# Reading an antibody interface on ribosomal protein bL9

The starting design is an antibody Fv whose heavy chain (HC) and light chain (LC) both rest against the target, large ribosomal subunit protein bL9.

Target sequence: MQVILLDKVVHLGNIGDQVNVKSGFARNFLIPQGKAVMATKANIEYFEARRAELEAKAAEVLAAAQARAAKLAELGSVTIASKAGDEGRLFGSITTRDVADAVTAAGVEVAKSEVRLSTGPIRTLGDHEVKFQLHGEVFATINVIVVAE

Starting design: VH: EVQLQESGPSLVKPSQTLSLTCSVTGDSITKYLWSWIRKFPGNKLEYMGYIDSEGETYYHPSLKSRISITRDTSKNQYYLQLNSVTTEDTATYYCASELLDVWGAGTTVTVSS VL: DIVLTQSPATLSVTPGDSVSLSCRASQSVKVILHWYQQKSHESPRLLIKYADILESGIPSRFSGSGSGTDFTLSINSVETEDFGMYFCQQSMYLPFTFGGGTKLEIK

Co-folded model of the target and the binder:
Amino acid sequence: MQVILLDKVVHLGNIGDQVNVKSGFARNFLIPQGKAVMATKANIEYFEARRAELEAKAAEVLAAAQARAAKLAELGSVTIASKAGDEGRLFGSITTRDVADAVTAAGVEVAKSEVRLSTGPIRTLGDHEVKFQLHGEVFATINVIVVAE
Amino acid sequence: EVQLQESGPSLVKPSQTLSLTCSVTGDSITKYLWSWIRKFPGNKLEYMGYIDSEGETYYHPSLKSRISITRDTSKNQYYLQLNSVTTEDTATYYCASELLDVWGAGTTVTVSS
Amino acid sequence: DIVLTQSPATLSVTPGDSVSLSCRASQSVKVILHWYQQKSHESPRLLIKYADILESGIPSRFSGSGSGTDFTLSINSVETEDFGMYFCQQSMYLPFTFGGGTKLEIK
Repeated sequence: MQVILLDKVVHLGNIGDQVNVKSGFARNFLIPQGKAVMATKANIEYFEARRAELEAKAAEVLAAAQARAAKLAELGSVTIASKAGDEGRLFGSITTRDVADAVTAAGVEVAKSEVRLSTGPIRTLGDHEVKFQLHGEVFATINVIVVAE
Repeated sequence: EVQLQESGPSLVKPSQTLSLTCSVTGDSITKYLWSWIRKFPGNKLEYMGYIDSEGETYYHPSLKSRISITRDTSKNQYYLQLNSVTTEDTATYYCASELLDVWGAGTTVTVSS
Repeated sequence: DIVLTQSPATLSVTPGDSVSLSCRASQSVKVILHWYQQKSHESPRLLIKYADILESGIPSRFSGSGSGTDFTLSINSVETEDFGMYFCQQSMYLPFTFGGGTKLEIK
């Protein structure tokens, strides 16, 4: 199935590219998420006429993500207080939402969907390296310092 | 200039199969997409599905168990087959080009005993 | 499925009036929304493609605007041949869907 990309898709192509993909991937992932449209004759003509506009928009989105990554790097760390037992295990956990809220409160706007907790919620005191995906190609890492209340 | 013309029966009995032909002139059906749309009494339009340049099909999920769209490239025709019809399939059936920019004249099909 | 909600359902006007027809999508279709006219006993006729591009042969009194979820078809100085049904249609997501229509009728 031929599609036109409306966004950068890792390992597939850039905005405005016409690519051939499996029909199930297009119909169940790319199109429903607004990342592509069918490469109909009309869509090819329309989006080719708009290529410069699409490229400018994609560059703007990338630049905004890079700016947020630089701010996260400058921030370096955030501190979250939580109740813990004698052995340093939390009574609860710190989720992607909790991390996003703490980072946003510290002055860098991030969504919970941009937070990557590869081993699941944080359940112990101490330093935790947390990765953010701000764009398909833009990543940042901060130190989340969990302290006892 | 692209022209489309539907042909087939105007009356079909419940539980039978509705079969329509779209004859295309002015361009090859091996290019792009060719669609079937129907309009119910009360002016509701439903996109039924397409056949693409490679002969691959897409069907509206509500019809997927009953619909088949096929083509004959040597005749420049594509076809609609809708199985197990009921009175709720009474509609005007249109074939249309890719962007739905060129439509056939439409053919009214009544499903009745 | 993307639901397209057209309003008003009926619009009664005098020839010479200027009117606007609304189409609202249940989620963003970006600009991949098209407008059709259908008169009694005729096939639908494409008026506007991609929200604001006038189809060849359509009078310039027709125009379209909008993006995302909110779209408008405008007719400057309605003529007697303009009375009929108007449908919006999106082709961003499968299945393609149509709005319920707006009937433009003489007052």

Structures and binding outcomes here all come from computation, with nothing measured at the bench. Numbering runs sequentially along each chain, not by an antibody scheme. Binder residues carry HC or LC, and unprefixed residues belong to the target.

The LC loops cover a largely nonpolar surface that includes L6, I31, P32, V37, M38, Y46 and F47. The HC loops reach S23, R27, M38 and the stretch from T40 to A42. Each round alters the parent sequence, meaning the best design so far.

## The nonpolar surface and the backbone near A42

Round 1 replaces I with F at LC position 32 and F with Y at LC position 96. LC I32 lies against V37 and F47, and LC F96 against M38. What is the expected binding outcome?

Prediction: Probably improved binding, and this becomes the parent sequence. LC F32 keeps its partners and adds L6, while LC Y96 stays on M38. The larger ring at LC position 32 may fill the nonpolar patch better, though neither replacement is tested alone.

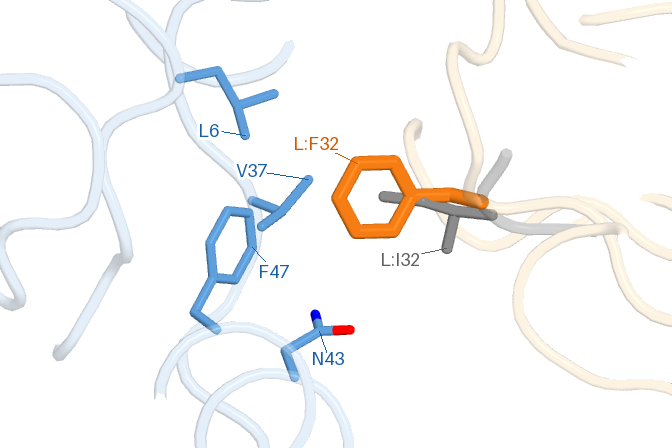
I to F at LC position 32 beside L6, V37, N43 and F47, with the old side chain gray, the new one orange and target residues blue. The close-ups each come from a single predicted structure, whose polar contacts are dashed; the text goes by what most predictions agree on, which may be fewer bonds.

Round 2 brings E to Y at HC position 98 and Y to I at LC position 93. HC E98 contacts T40 and K41 and hydrogen-bonds to the backbone of K41 and A42. LC Y93 covers I31, P32 and G34. Judge this variant: does binding drop?

Prediction: Yes, it drops sharply. No reliable pose emerges, so the new contacts are unknown. Losing a carboxylate suited to backbone NH groups could be costly, as could losing the LC ring.

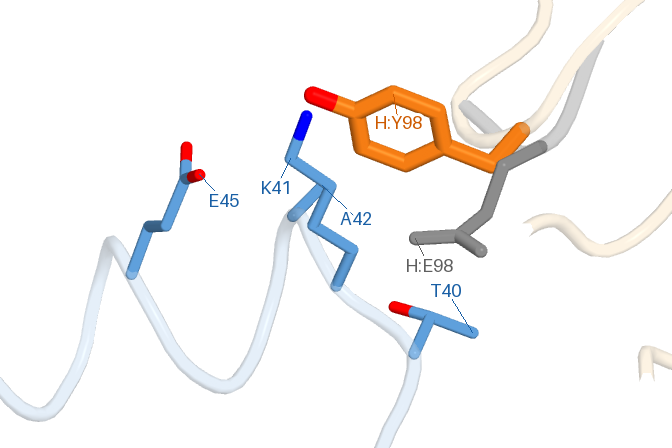
E to Y at HC position 98, laid onto the earlier design's pose near T40, K41, A42 and E45.

Round 3 pairs L to S at HC position 33 with Y to W at LC position 93. HC L33 only grazes M38 and T40, while LC Y93 covers I31, P32 and G34. Does this weaken or strengthen the grip?

Prediction: It weakens it. HC S33 grazes M38, and LC W93 trades I31 for Q33. LC Y50 gains A42 and LC L94 gains I31, but HC Y32 and HC E98 stop packing against K41, and the latter loses its bond to A42. The bulky indole may shift how the binder sits.

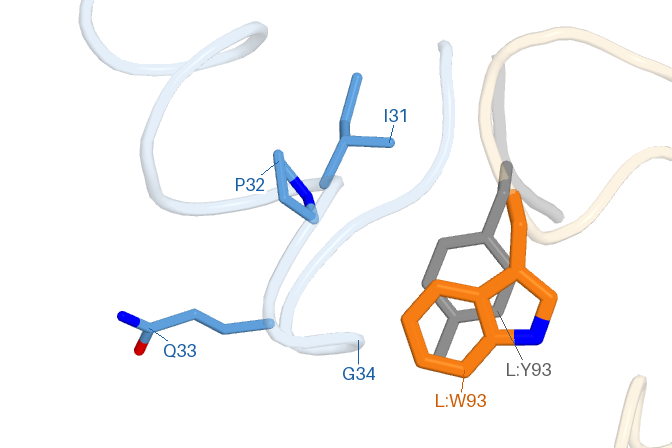
Y to W at LC position 93, with I31, P32, Q33 and G34.

Round 4 makes D to S at HC position 101, which has no lasting target contact, and Y to F at LC position 93, over I31, P32 and G34. Is this tolerated without loss of affinity?

Prediction: Yes, and affinity even improves, so both replacements are carried forward. LC F93 keeps the same partners, HC S101 stays off the target, and HC L33 now settles against M38. A ring without a hydroxyl may suit this nonpolar spot, but the HC replacement could contribute indirectly.

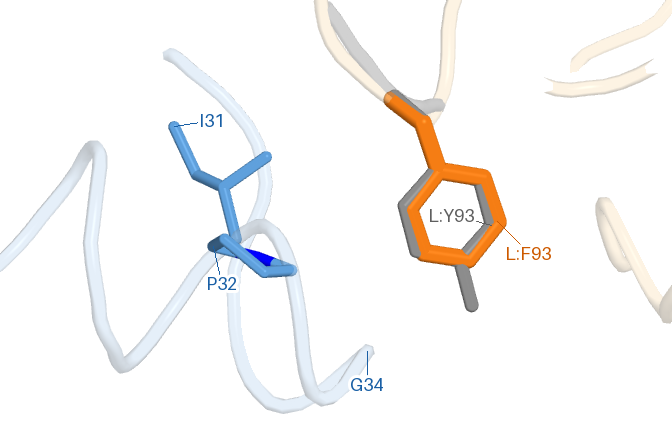
Y to F at LC position 93, with I31, P32 and G34.

## The LC loops around L6 and G34

Round 5 introduces K to H at LC position 30 and F to W at LC position 93. LC K30 brushes L6 and G34, and LC F93 covers I31, P32 and G34. What should happen to binding?

Prediction: Probably greatly diminished binding. LC H30 rests on L6, but LC W93 again misses I31. HC L33 leaves M38, and HC Y50 and HC T57 lose their hydrogen bonds to R27. Tryptophan looks too large here, although histidine may share the blame.

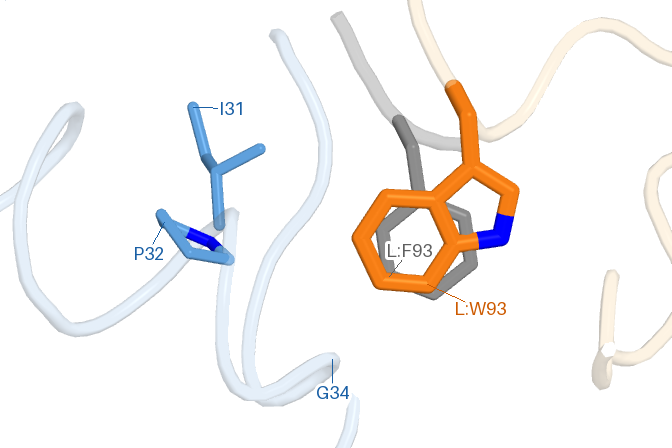
F to W at LC position 93, with I31, P32 and G34.

Round 6 revisits the same residues and contacts, with K to L at LC position 30 and F to G at LC position 93. Does binding to the target drop?

Prediction: Yes, it drops. LC L30 only skims L6, and LC G93 hardly reaches I31. LC M92 gains V37, while HC L33 loses M38. Glycine has no side chain and probably leaves the patch around P32 uncovered.

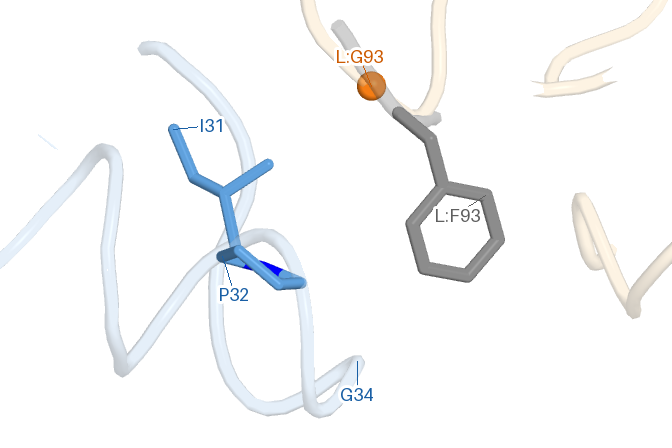
F to G at LC position 93, with I31, P32 and G34.

## Around the rim: Y46, R27, K41 and D7

Round 7 makes I to V at LC position 53, which touches Y46, and L to I at LC position 94, which touches M38. Is the grip weakened or strengthened?

Prediction: Neither, it is essentially unchanged, and the parent sequence stays. LC V53 leaves Y46 and just brushes R50, while LC I94 keeps M38 and adds R27 and I31. The loss and gain may offset each other.

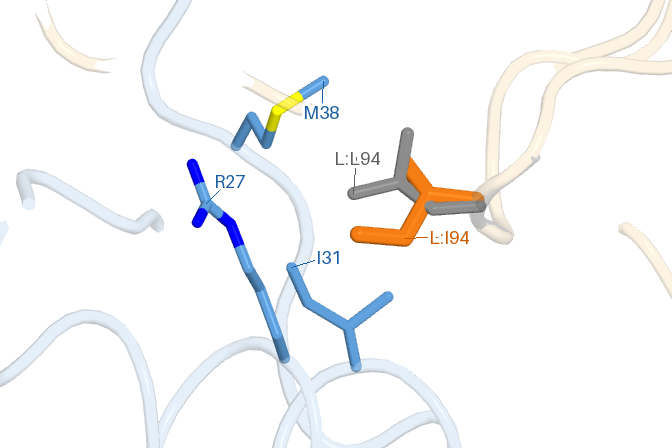
L to I at LC position 94, with R27, I31 and M38.

Round 8 combines Y to H at HC position 32 with T to N at HC position 57. HC Y32 leans on K41, and HC T57 makes a backbone hydrogen bond to R27. Is the pair tolerated without loss of affinity?

Prediction: Yes, with affinity about unchanged, so the parent sequence stands. Both contacts persist, plausibly because histidine still offers a flat ring and a backbone bond needs no particular side chain.

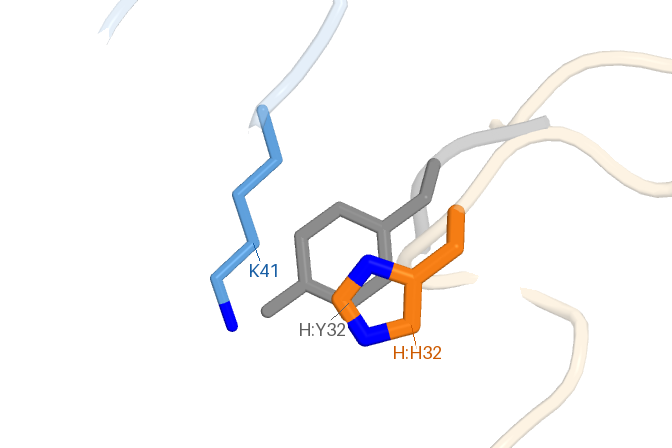
Y to H at HC position 32, with K41.

Round 9 brings K to S at HC position 31, which has no steady partner, and K to R at LC position 30, where lysine brushes L6 and G34. What binding outcome is expected?

Prediction: Probably improved binding, and both replacements enter the parent sequence. LC R30 lies against L6, hydrogen-bonds to the backbone of L6 and G34, and forms a salt bridge with D7. HC E98 also gains packing against A42. Arginine's long reach and branched, hydrogen-donating tip offer a likely explanation, though HC S31, still off the target, cannot be ruled out.

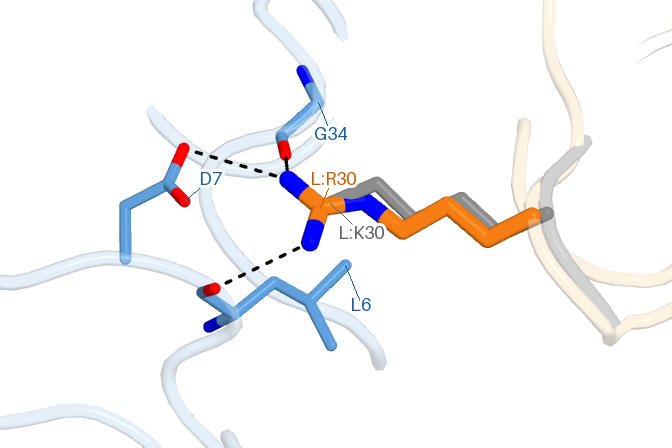
K to R at LC position 30, with L6, D7 and G34.

## The surface around R27 and M38

Round 10 makes Y to F at HC position 58, which grazes R27, and L to M at HC position 100, which has no lasting contact. Judge the variant: does binding fall?

Prediction: No, it holds about steady, and the parent sequence is kept. Neither new residue engages the target consistently. HC Y50 loses its hydrogen bond to R27, suggesting that this bond contributes little.

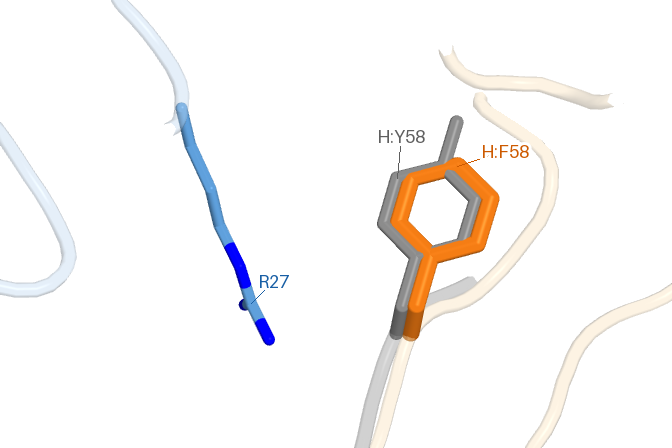
Y to F at HC position 58, with R27.

Round 11 joins M to Y at LC position 92 with Y to L at LC position 96. LC M92 contacts L6 and G34, and LC Y96 contacts M38. Does the grip loosen or tighten?

Prediction: It loosens greatly. LC Y92 adds V37 and a hydrogen bond to the G34 backbone, but LC R30 loses its own bond there. LC L96 falls away from M38, and HC E98 no longer packs against A42. Uncovering M38, competition for G34, or both could be responsible.

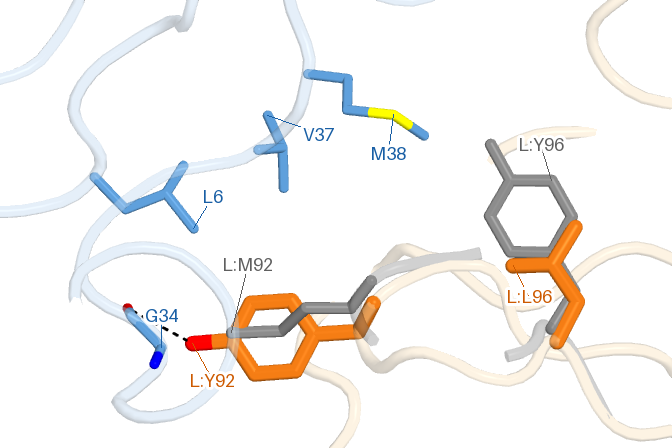
M to Y at LC position 92 and Y to L at LC position 96, with L6, G34, V37 and M38.

Round 12 pairs I to V at HC position 29, which lacks a steady contact, with Y to F at HC position 58, at the fringe of R27. Is affinity preserved?

Prediction: Yes, it is roughly unchanged, and neither replacement is kept. HC V29 stays off the target, and HC F58 grazes R27. The bond from HC Y50 to R27 again disappears at no apparent cost.

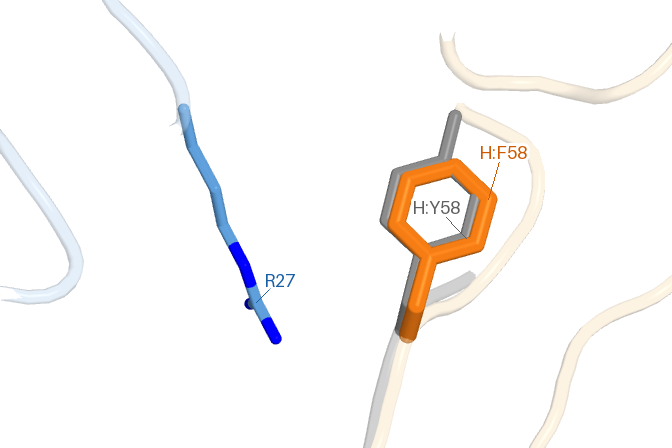
Y to F at HC position 58, beside R27.

## The helical patches at P32, A42 and Y46

Round 13 makes V to S at LC position 31, which rests on Y46, and F to V at LC position 93, which covers I31, P32 and G34. What is the expected effect on binding?

Prediction: Probably diminished binding. LC S31 only skims Y46, LC V93 only skims I31 and P32, and LC R30 loses its bond to G34. Both smaller side chains seem to give up useful nonpolar contact.

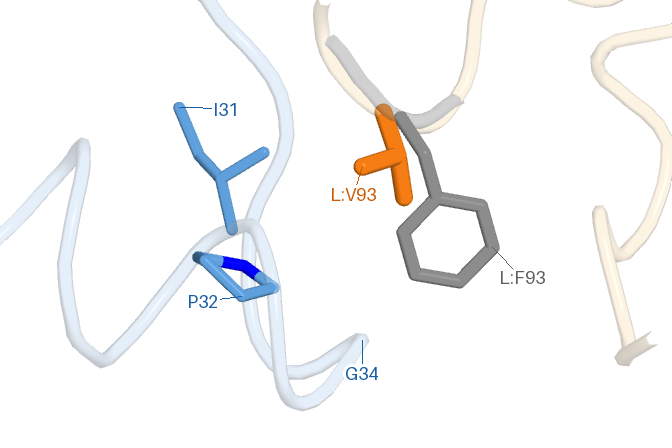
F to V at LC position 93, with I31, P32 and G34.

Round 14 introduces Y to F at HC position 32, which leans on K41, and L to F at HC position 99, which meets A42. Does binding drop?

Prediction: Yes, it drops. Both new rings keep those partners, but HC E98 loses its packing and hydrogen bond with A42. A bulkier neighbour at HC position 99 may push the glutamate out of place.

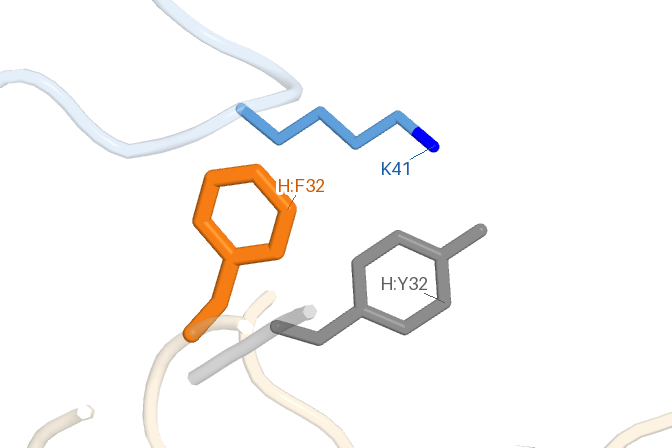
Y to F at HC position 32, with K41.

Round 15 makes E to L at HC position 56, which brushes S23 and R27, and I to M at LC position 53, which lies on Y46. Does this weaken or strengthen the binder's hold?

Prediction: Neither, the hold is essentially unchanged, and the parent sequence remains. HC L56 grazes S23 and LC M53 stays on Y46, suggesting that both positions are permissive.

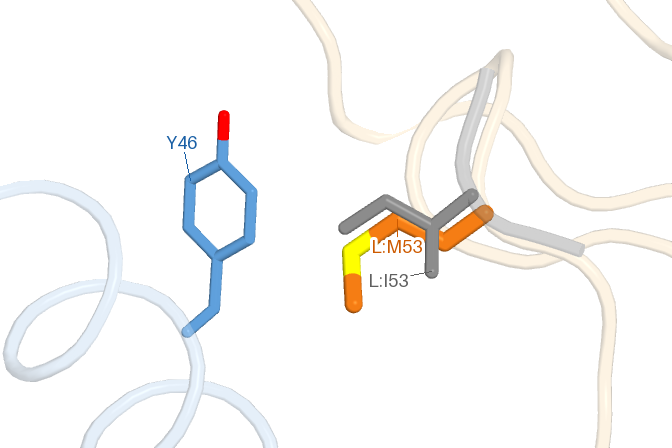
I to M at LC position 53, with Y46.

## The whole interface

The best design comes from round 9 and carries HC S31, HC S101, LC R30, LC F32, LC F93 and LC Y96. Its predicted binding is far better than that of the starting design, with moderate confidence in the modelled interface.

Final design: VH: EVQLQESGPSLVKPSQTLSLTCSVTGDSITSYLWSWIRKFPGNKLEYMGYIDSEGETYYHPSLKSRISITRDTSKNQYYLQLNSVTTEDTATYYCASELLSVWGAGTTVTVSS VL: DIVLTQSPATLSVTPGDSVSLSCRASQSVRVFLHWYQQKSHESPRLLIKYADILESGIPSRFSGSGSGTDFTLSINSVETEDFGMYFCQQSMFLPYTFGGGTKLEIK

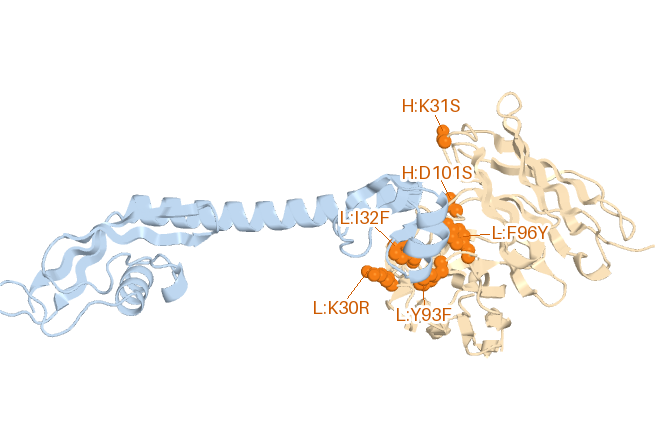
The final complex, with the target pale blue, the binder pale orange and side chains that differ from the start as orange spheres.

Because the replacements come in pairs, preferences at single positions remain inferences. The predictions favor aromatic rings over the target's nonpolar surface: LC F32 against L6, V37 and F47, LC Y96 against M38, and LC F93 across I31, P32 and G34. They also favor charged side chains that grip target backbone, namely HC E98 at K41 and A42, and LC R30 at L6 and G34, where it also pairs with D7. HC positions 56 to 58 and LC positions 53 and 94 appear more forgiving.

The predictions disfavor tryptophan, glycine, valine or isoleucine at LC position 93, the combination of LC Y92 with LC L96, and changes that pull HC E98 away from A42.